Engineer: The target is a DUF1330 domain-containing protein from Chloroflexota, possibly just one domain of it. Its sequence is: MSSLYELKYDELLAEFDRYVIEHPEFVSQVPDGALIVLVDNNDPEFSRHSLDISRRYHLHDDTPDRPVVYVDVGELAPARSRLIRPRVVSAPIQLAHV

The starting binder is a 119-residue nanobody: QVKLEESGGGLVQAGRSLRLSCAASEHSGRIRIMGWFRQAPGKERESVAVIFTETGAASYADSVKGRFTISRDNAKKTLYLQMNSLKPEDTAVYYCAALVSFPALYHSWGQGTQVTVSS

Co-folded model of the target and the binder:
Amino acid sequence: MSSLYELKYDELLAEFDRYVIEHPEFVSQVPDGALIVLVDNNDPEFSRHSLDISRRYHLHDDTPDRPVVYVDVGELAPARSRLIRPRVVSAPIQLAHV
Amino acid sequence: QVKLEESGGGLVQAGRSLRLSCAASEHSGRIRIMGWFRQAPGKERESVAVIFTETGAASYADSVKGRFTISRDNAKKTLYLQMNSLKPEDTAVYYCAALVSFPALYHSWGQGTQVTVSS
């Protein structure tokens, strides 16, 4: 359960980072100091775990009335490899003695 | 939780340069993205530049591209904005912002520093 959540969360976080770098104006829609909860309306179990974790964080938060914003991640575009010209190589001898 | 403190603003003649700094406090979260935003009187806050802290990849508003450079000193957790060839339309309050994660995702803003560019 939590490891499936962690895998999806890490993936979505990386996509969110890339989205923000490409669309920095998005951050202006988020209230100052807000807690941002990533949710997926097509995945209720992920969304429940995301809400549970944000609630536990909020209980120990030194800013107890921090605004909370929910970001529905929507649909992901088809994945594309970021590799540029990967090559098959012989065993890298220098890595073998490290 | 991260606290952000801007410095380096001031009054400067058009064509001159300023360098803004933003110090990030010690914190348990991971700063993933930092950025500079600005708000001129009567206008909405707009993005100026953002940087992905892990790789240093940066994005700039078209109005500042080629004139401004965002950078970060990872050791000091300090964000910089080098502003060259300043124009009167760059006059604004400049805000530092950070997107922080682990275990939760939140974003934080500084209090702002005034930059005024005279003709």
């Amino acid at each position: 359960m939590s490891s499936l959540y962690e895998l999806k969360y890490d993936e979505l976080l990386a996509e969110f980072d890339r989205y923000v770098i490409e669309h920095p104006e998005f951050v202006s829609q988020v209230p100052d100091g807000a807690l941002i909860v990533l949710v997926d309306n097509n995945d209720p179990e992920f969304s429940r775990h995301s809400l549970d974790i944000s609630r536990r964080y909020h209980l120990h938060d030194d800013t107890p009335d921090r605004p909370v914003v929910y970001v529905d991640v929507g649909e992901l575009a088809p994945a594309r490899s970021r590799l540029i010209r990967p090559r098959v190589v012989s065993a890298p001898i220098q890595l073998a003695h490290v | 939780q991260v606290k952000l403190e801007e410095s380096g603003g001031g009054l400067v003649q058009a064509g001159r340069s300023l360098r803004l700094s933003c110090a990030a406090s010690e914190h348990s979260g991971r700063i993933r993205i930092m950025g500079w935003f600005r708000q001129a009187p009567g206008k909405e806050r707009e993005s100026v530049a953002v940087i992905f802290t892990e790789t240093g990849a940066a994005s700039y508003a078209d109005s500042v591209k080629g004139r401004f450079t965002i950078s970060r000193d990872n050791a000091k957790k300090t964000l910089y904005l080098q502003m060259n060839s300043l124009k009167p339309e760059d006059t604004a309050v400049y805000y530092c912002a950070a997107l922080v994660s682990f275990p939760a995702l939140y974003h934080s803003w500084g209090q702002g520093t005034q930059v005024t560019v005279s003709s």

What is the site like?

Analyst: It combines helical surfaces, a largely hydrophobic strand and nearby loops. Every structure and outcome here comes from computational prediction, and none from experiment. Numbering runs sequentially along each chain, without an antibody scheme.

Engineer: What does Ser101→His do in the nanobody's CDR3?

Analyst: The starting design has no reliable placement on the target, so Ser101 has no known partners. The mutant ranks about level with it. His101 lies against target Leu13 and hydrogen-bonds to Asp17, but these contacts bring no clear benefit, and the start remains the working design.

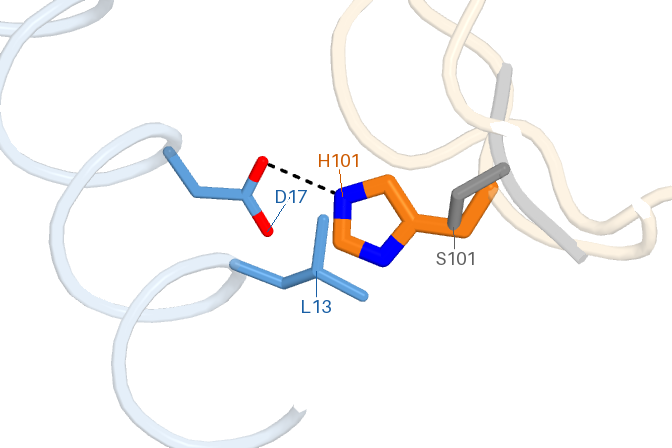
Ser101→His near target Leu13 and Asp17, with the old side chain gray, the new one orange and target residues blue. Dashes in these pictures mark polar contacts in a single prediction; the text follows the consensus of the predictions, so the two can differ.

Engineer: And Arg32→Lys, in CDR1?

Analyst: Arg32's contacts are likewise unknown. Predicted affinity falls, and the binding mode stays uncertain. Lysine retains the positive charge, so arginine's reach or its broad hydrogen-bonding tip may matter.

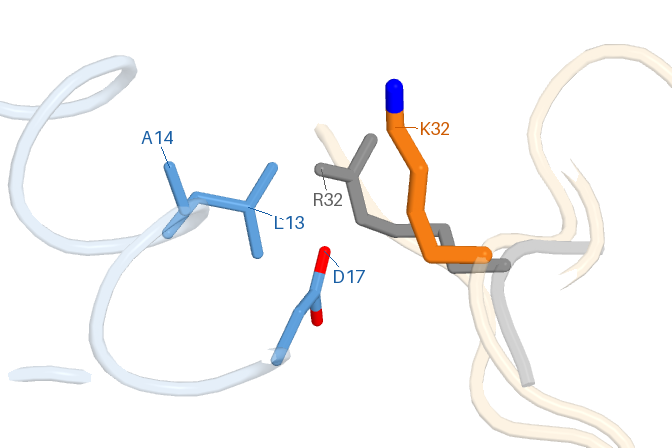
Arg32→Lys, shown with target Leu13, Ala14 and Asp17.

Engineer: What about Arg32→Met?

Analyst: This swaps the same unplaced arginine for a long, neutral side chain. The predicted effect is negative, again without a trustworthy complex. Length alone seems no substitute for arginine, which stays.

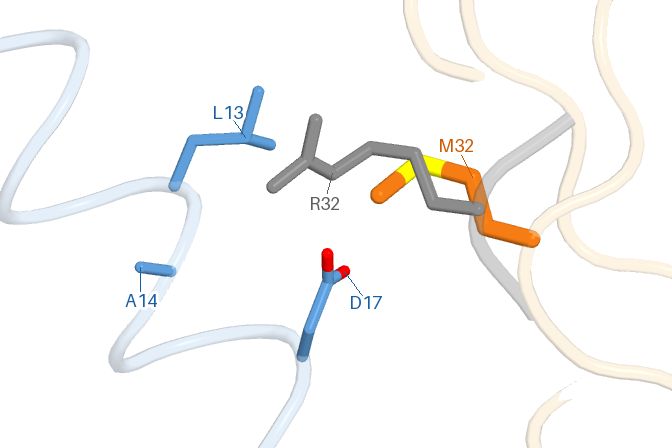
Arg32→Met, shown with target Leu13, Ala14 and Asp17.

Engineer: How does Pro103→Ile/Leu105→Phe fare?

Analyst: Neither CDR3 residue has established partners. The mutant ranks lower and is dropped. Its docking is unresolved too, so contacts can't explain the result or separate the mutations.

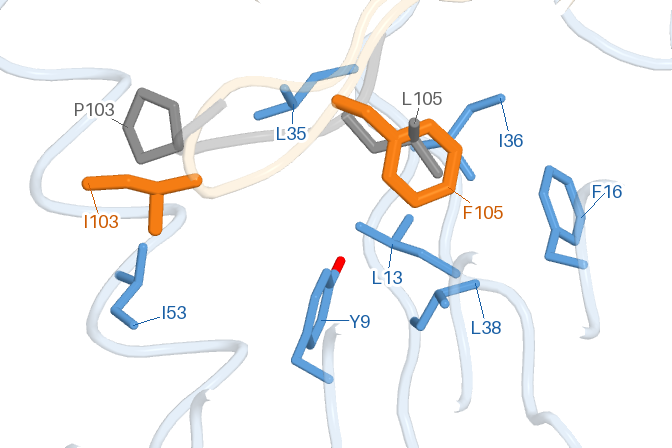
Pro103→Ile/Leu105→Phe, with target residues including Leu13, Phe16, Leu35 and Ile36.

Engineer: What happens with Ile33→Ser?

Analyst: Ile33 is in CDR1, with no dependable contacts to describe. Predicted affinity falls, and the nanobody still finds no settled position. Losing hydrophobic bulk may be the cost, so isoleucine stays.

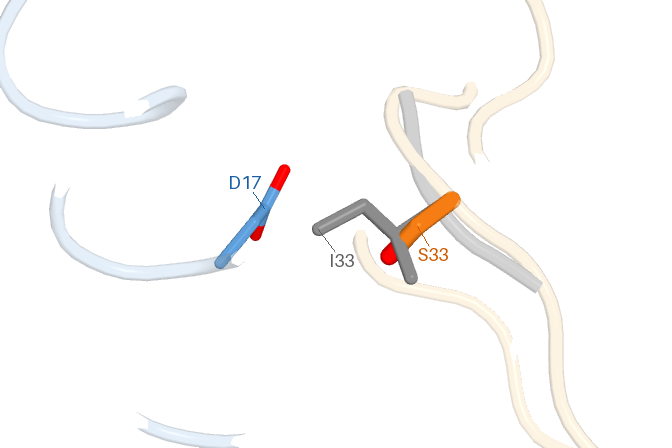
Ile33→Ser near target Asp17, with the old binder overlaid on the new pose.

Engineer: Back at position 101, what about Ser101→Asn?

Analyst: The serine still has no defined partner. Predicted affinity is essentially unchanged, and the placement remains doubtful. Neither polar replacement makes much difference here, so the working design keeps Ser101.

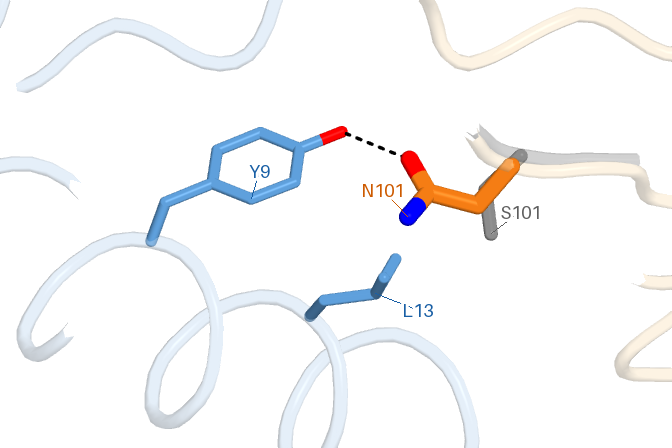
Ser101→Asn, shown with target Tyr9 and Leu13.

Engineer: What does Pro103→Gln/His107→Ser do?

Analyst: Both are CDR3 residues without assignable contacts. Predicted affinity rises sharply, and this mutant becomes the working design, now with a credible complex. Gln103 rests against target Tyr57. Ser107 hydrogen-bonds to the target backbone at Pro31, Gly33 and Ala34, including main-chain pairing with Gly33 and Ala34.

A small serine may let the backbones approach closely, while removing proline may free the loop to adjust. Since the mutations arrive together, neither can take the credit alone.

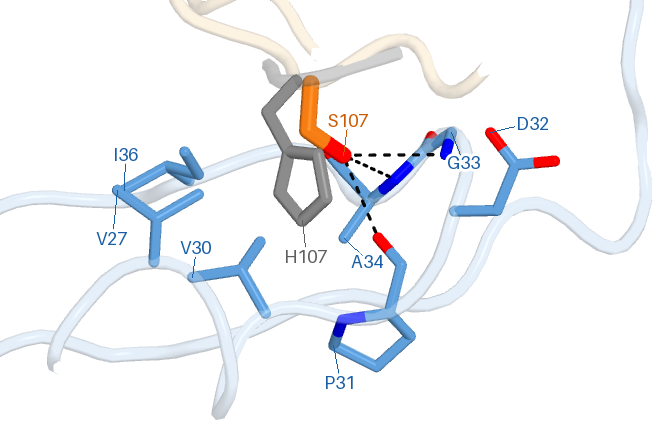
His107→Ser, with target residues including Pro31, Gly33 and Ala34.

Engineer: On that background, what about Tyr106→Gln?

Analyst: Tyr106, in CDR3, leans on Leu35 of the target strand. The mutant ranks higher and is carried forward. Gln106 hydrogen-bonds to target Tyr57, although binder Leu99 loses contact with target Val27. A slimmer, flexible polar side chain may suit this spot better than an aromatic ring.

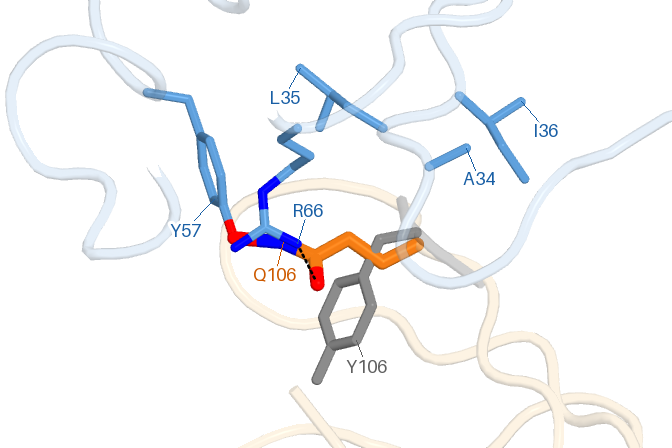
Tyr106→Gln, with target residues including Leu35 and Tyr57.

Engineer: And Ser107→Arg?

Analyst: Ser107 makes those hydrogen bonds to the target backbone at Pro31, Gly33 and Ala34. The predicted effect is strongly negative, and the complex can no longer be placed reliably. Arginine, like the original histidine, is probably too bulky for such a close approach. The working design keeps serine.

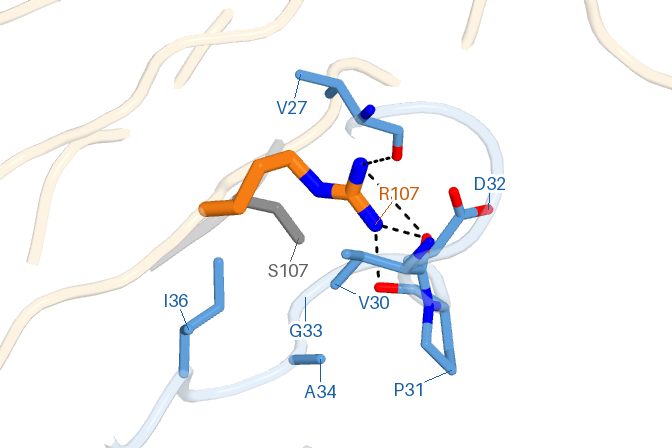
Ser107→Arg, with target residues including Pro31, Gly33 and Ala34.

Engineer: What comes of Arg32→Ile/Leu105→Arg?

Analyst: Arg32 lies against target Leu13 and Asp17, forming a salt bridge with the aspartate. Leu105 nestles among target Leu13, Phe16 and Ile36 and makes a main-chain hydrogen bond with Ile36. Predicted affinity falls, so both original residues stay.

Ile32 only grazes Asp17. Arg105 retains the leucine's contacts and takes over the salt bridge, while binder Phe52 loses target Asp17 and binder Ala104 loses target Tyr57. Moving the charge into hydrophobic surroundings may be costly, but replacing Arg32 is also unfavorable in the single mutants, so the blame can't be divided.

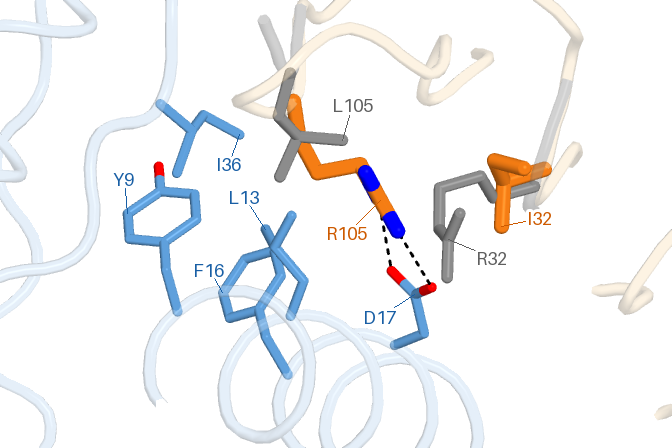
Arg32→Ile/Leu105→Arg, with target residues including Leu13, Phe16, Asp17 and Ile36.

Engineer: How about Ser108→Glu?

Analyst: Ser108, at the end of CDR3, just brushes target Asp32 and Gly33. This mutant ranks lower and is set aside. Glu108 puts a negative charge close to that aspartate, so repulsion is the likely cause.

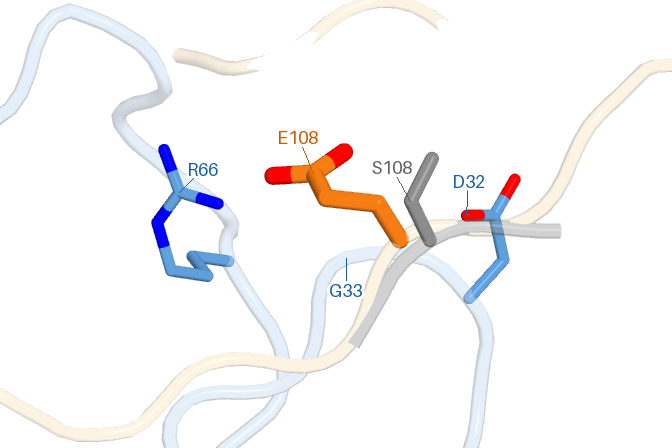
Ser108→Glu, shown with target Asp32, Gly33 and Arg66.

Engineer: What does Ile33→Val/Leu99→Ile do?

Analyst: Ile33 covers Asp17, Val20 and Ile21 on a target helix, and Leu99 in CDR3 also meets Val20. The predicted effect is negative, leaving the working design as it is. Val33 retains only Val20, Ile99 shifts to target Ile36, and binder Ser107 gains contact with target Val30. Even these conservative swaps seem to loosen the fit against the helix, though their separate effects are unknown.

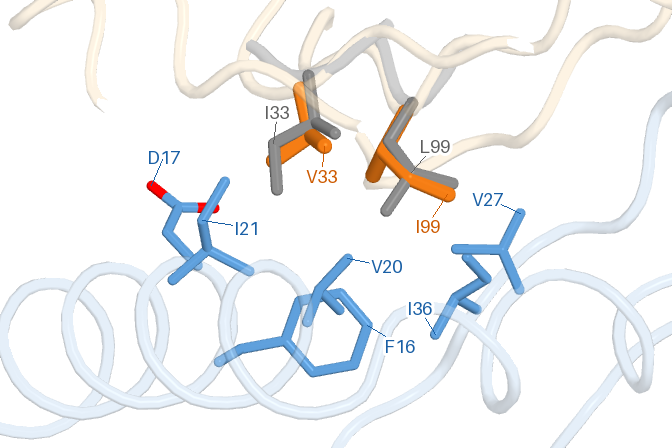
Ile33→Val/Leu99→Ile, with target residues including Asp17, Val20, Ile21 and Ile36.

Engineer: And Phe52→Ser, in CDR2?

Analyst: Phe52 sits against target Asp17 and Ile21. Predicted affinity rises, and the mutation joins the working design. Ser52 still touches Ile21 but no longer Asp17. No added contact explains the gain; perhaps removing the ring relieves crowding beside the charged aspartate.

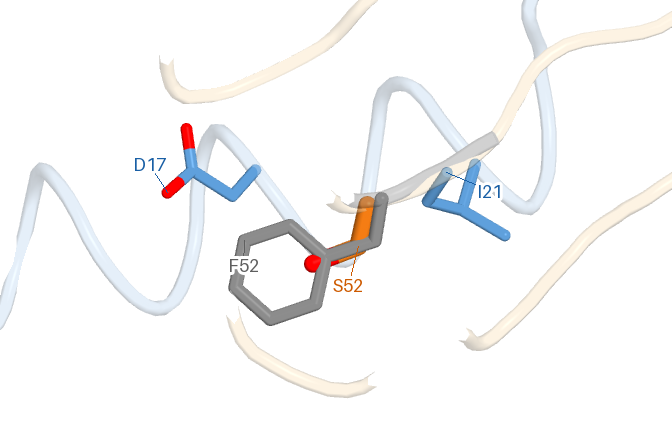
Phe52→Ser, shown with target Asp17 and Ile21.

Engineer: What about Leu99→Ala?

Analyst: Leu99 rests on target Val20. The mutant ranks much lower and is discarded. Ala99 has no persistent partner, and the losses spread: binder Gln103 leaves target Tyr57, binder Gln106 leaves target Leu35, and binder Trp109 leaves target Ser28. Leucine's bulk and shape probably support the surrounding loop as well as filling space against the helix.

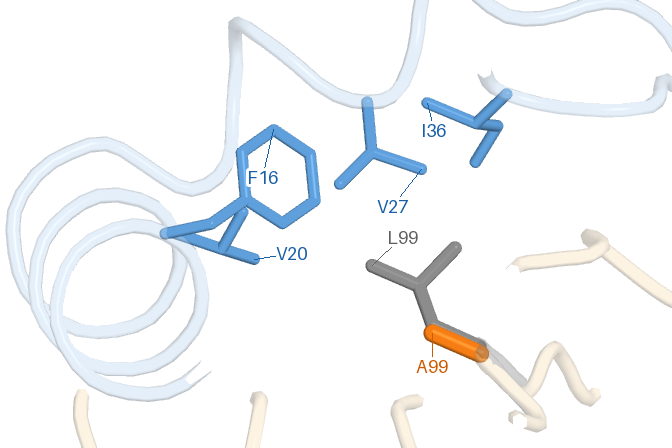
Leu99→Ala, shown with target Phe16, Val20, Val27 and Ile36.

Engineer: How does Ala57→Glu fare?

Analyst: Ala57, in CDR2, makes only glancing contact with target Ile21. The predicted effect is roughly neutral, so alanine stays. Glu57 lies more fully against Ile21, but with no salt bridge, the extra contact apparently offers little.

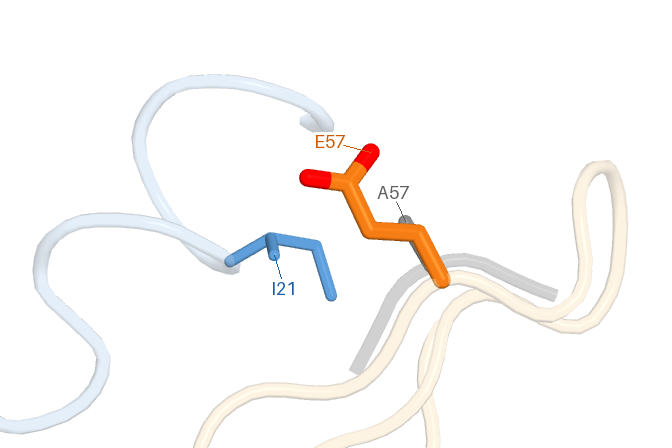
Ala57→Glu beside target Ile21.

Engineer: And Ala104→Ile?

Analyst: Ala104, in CDR3, contacts target Leu35 and Tyr57. Predicted affinity rises, and this becomes the working design. Ile104 keeps both partners and reaches target Ser54, probably filling space that alanine leaves open between strand and helix.

Elsewhere, binder Gln1 gains a hydrogen bond to target Arg66, and binder Gln106 settles against target Gly33 and hydrogen-bonds to its backbone. Binder Gln103 loses target Tyr57, so that contact appears dispensable.

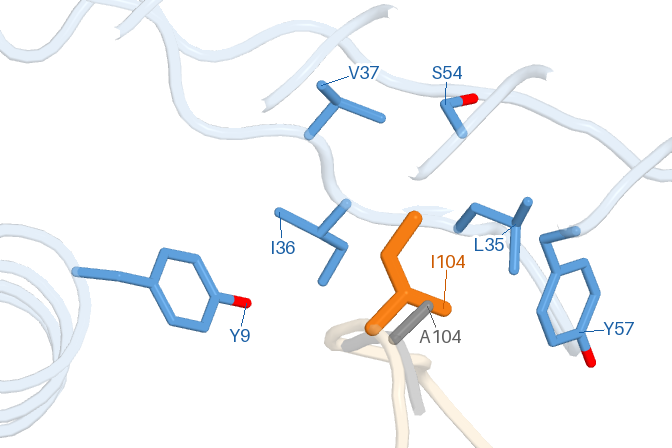
Ala104→Ile, with target residues including Leu35, Ser54 and Tyr57.

Engineer: Which design comes out best overall?

Analyst: The one carrying Phe52→Ser/Pro103→Gln/Ala104→Ile/Tyr106→Gln/His107→Ser. It ranks far higher than the start and has a confidently predicted interface, though whether it really binds is unknown. Its sequence is: QVKLEESGGGLVQAGRSLRLSCAASEHSGRIRIMGWFRQAPGKERESVAVISTETGAASYADSVKGRFTISRDNAKKTLYLQMNSLKPEDTAVYYCAALVSFQILQSSWGQGTQVTVSS

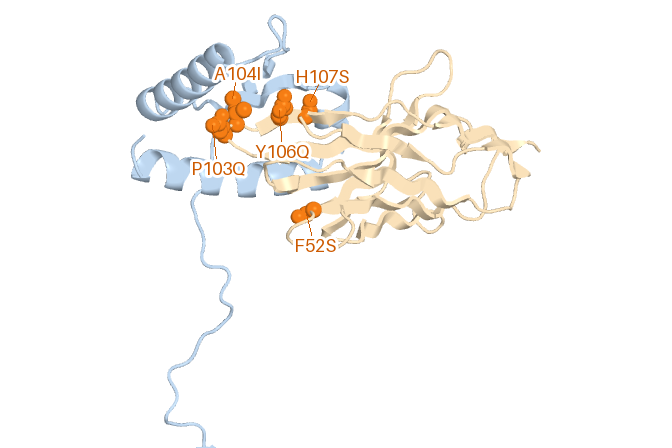
The whole final complex, with the target pale blue, the binder pale orange and side chains that differ from the start as orange spheres.

Engineer: So what does this target want from a binder?

Analyst: The predictions favor a CDR3 that pairs with the target's backbone, with binder Leu105 bonding to target Ile36 and a small serine at 107 bonding to Pro31, Gly33 and Ala34. Alongside, they favor a larger branched hydrophobe at 104 against target Leu35, Ser54 and Tyr57, and glutamine over tyrosine at 106. Leucine at 105 occupies the patch formed by target Leu13, Phe16 and Ile36, though it is never varied alone.

Against the target helix, they favor arginine at binder position 32 to pair with Asp17, isoleucine at 33 over Val20 and Ile21, and a small residue at 52. Leucine at 99 seems important as a support. The binder framework extends the modelled interface, with Phe37 on target Val27, Ser47 on Pro24 and Trp109 around Val27, Ser28 and Asp32, but those positions are untested.

The predictions argue against bulk at binder position 107, shrinking 33 or 99, replacing Arg32 even with lysine, and placing a negative charge at 108 beside the target's Asp32.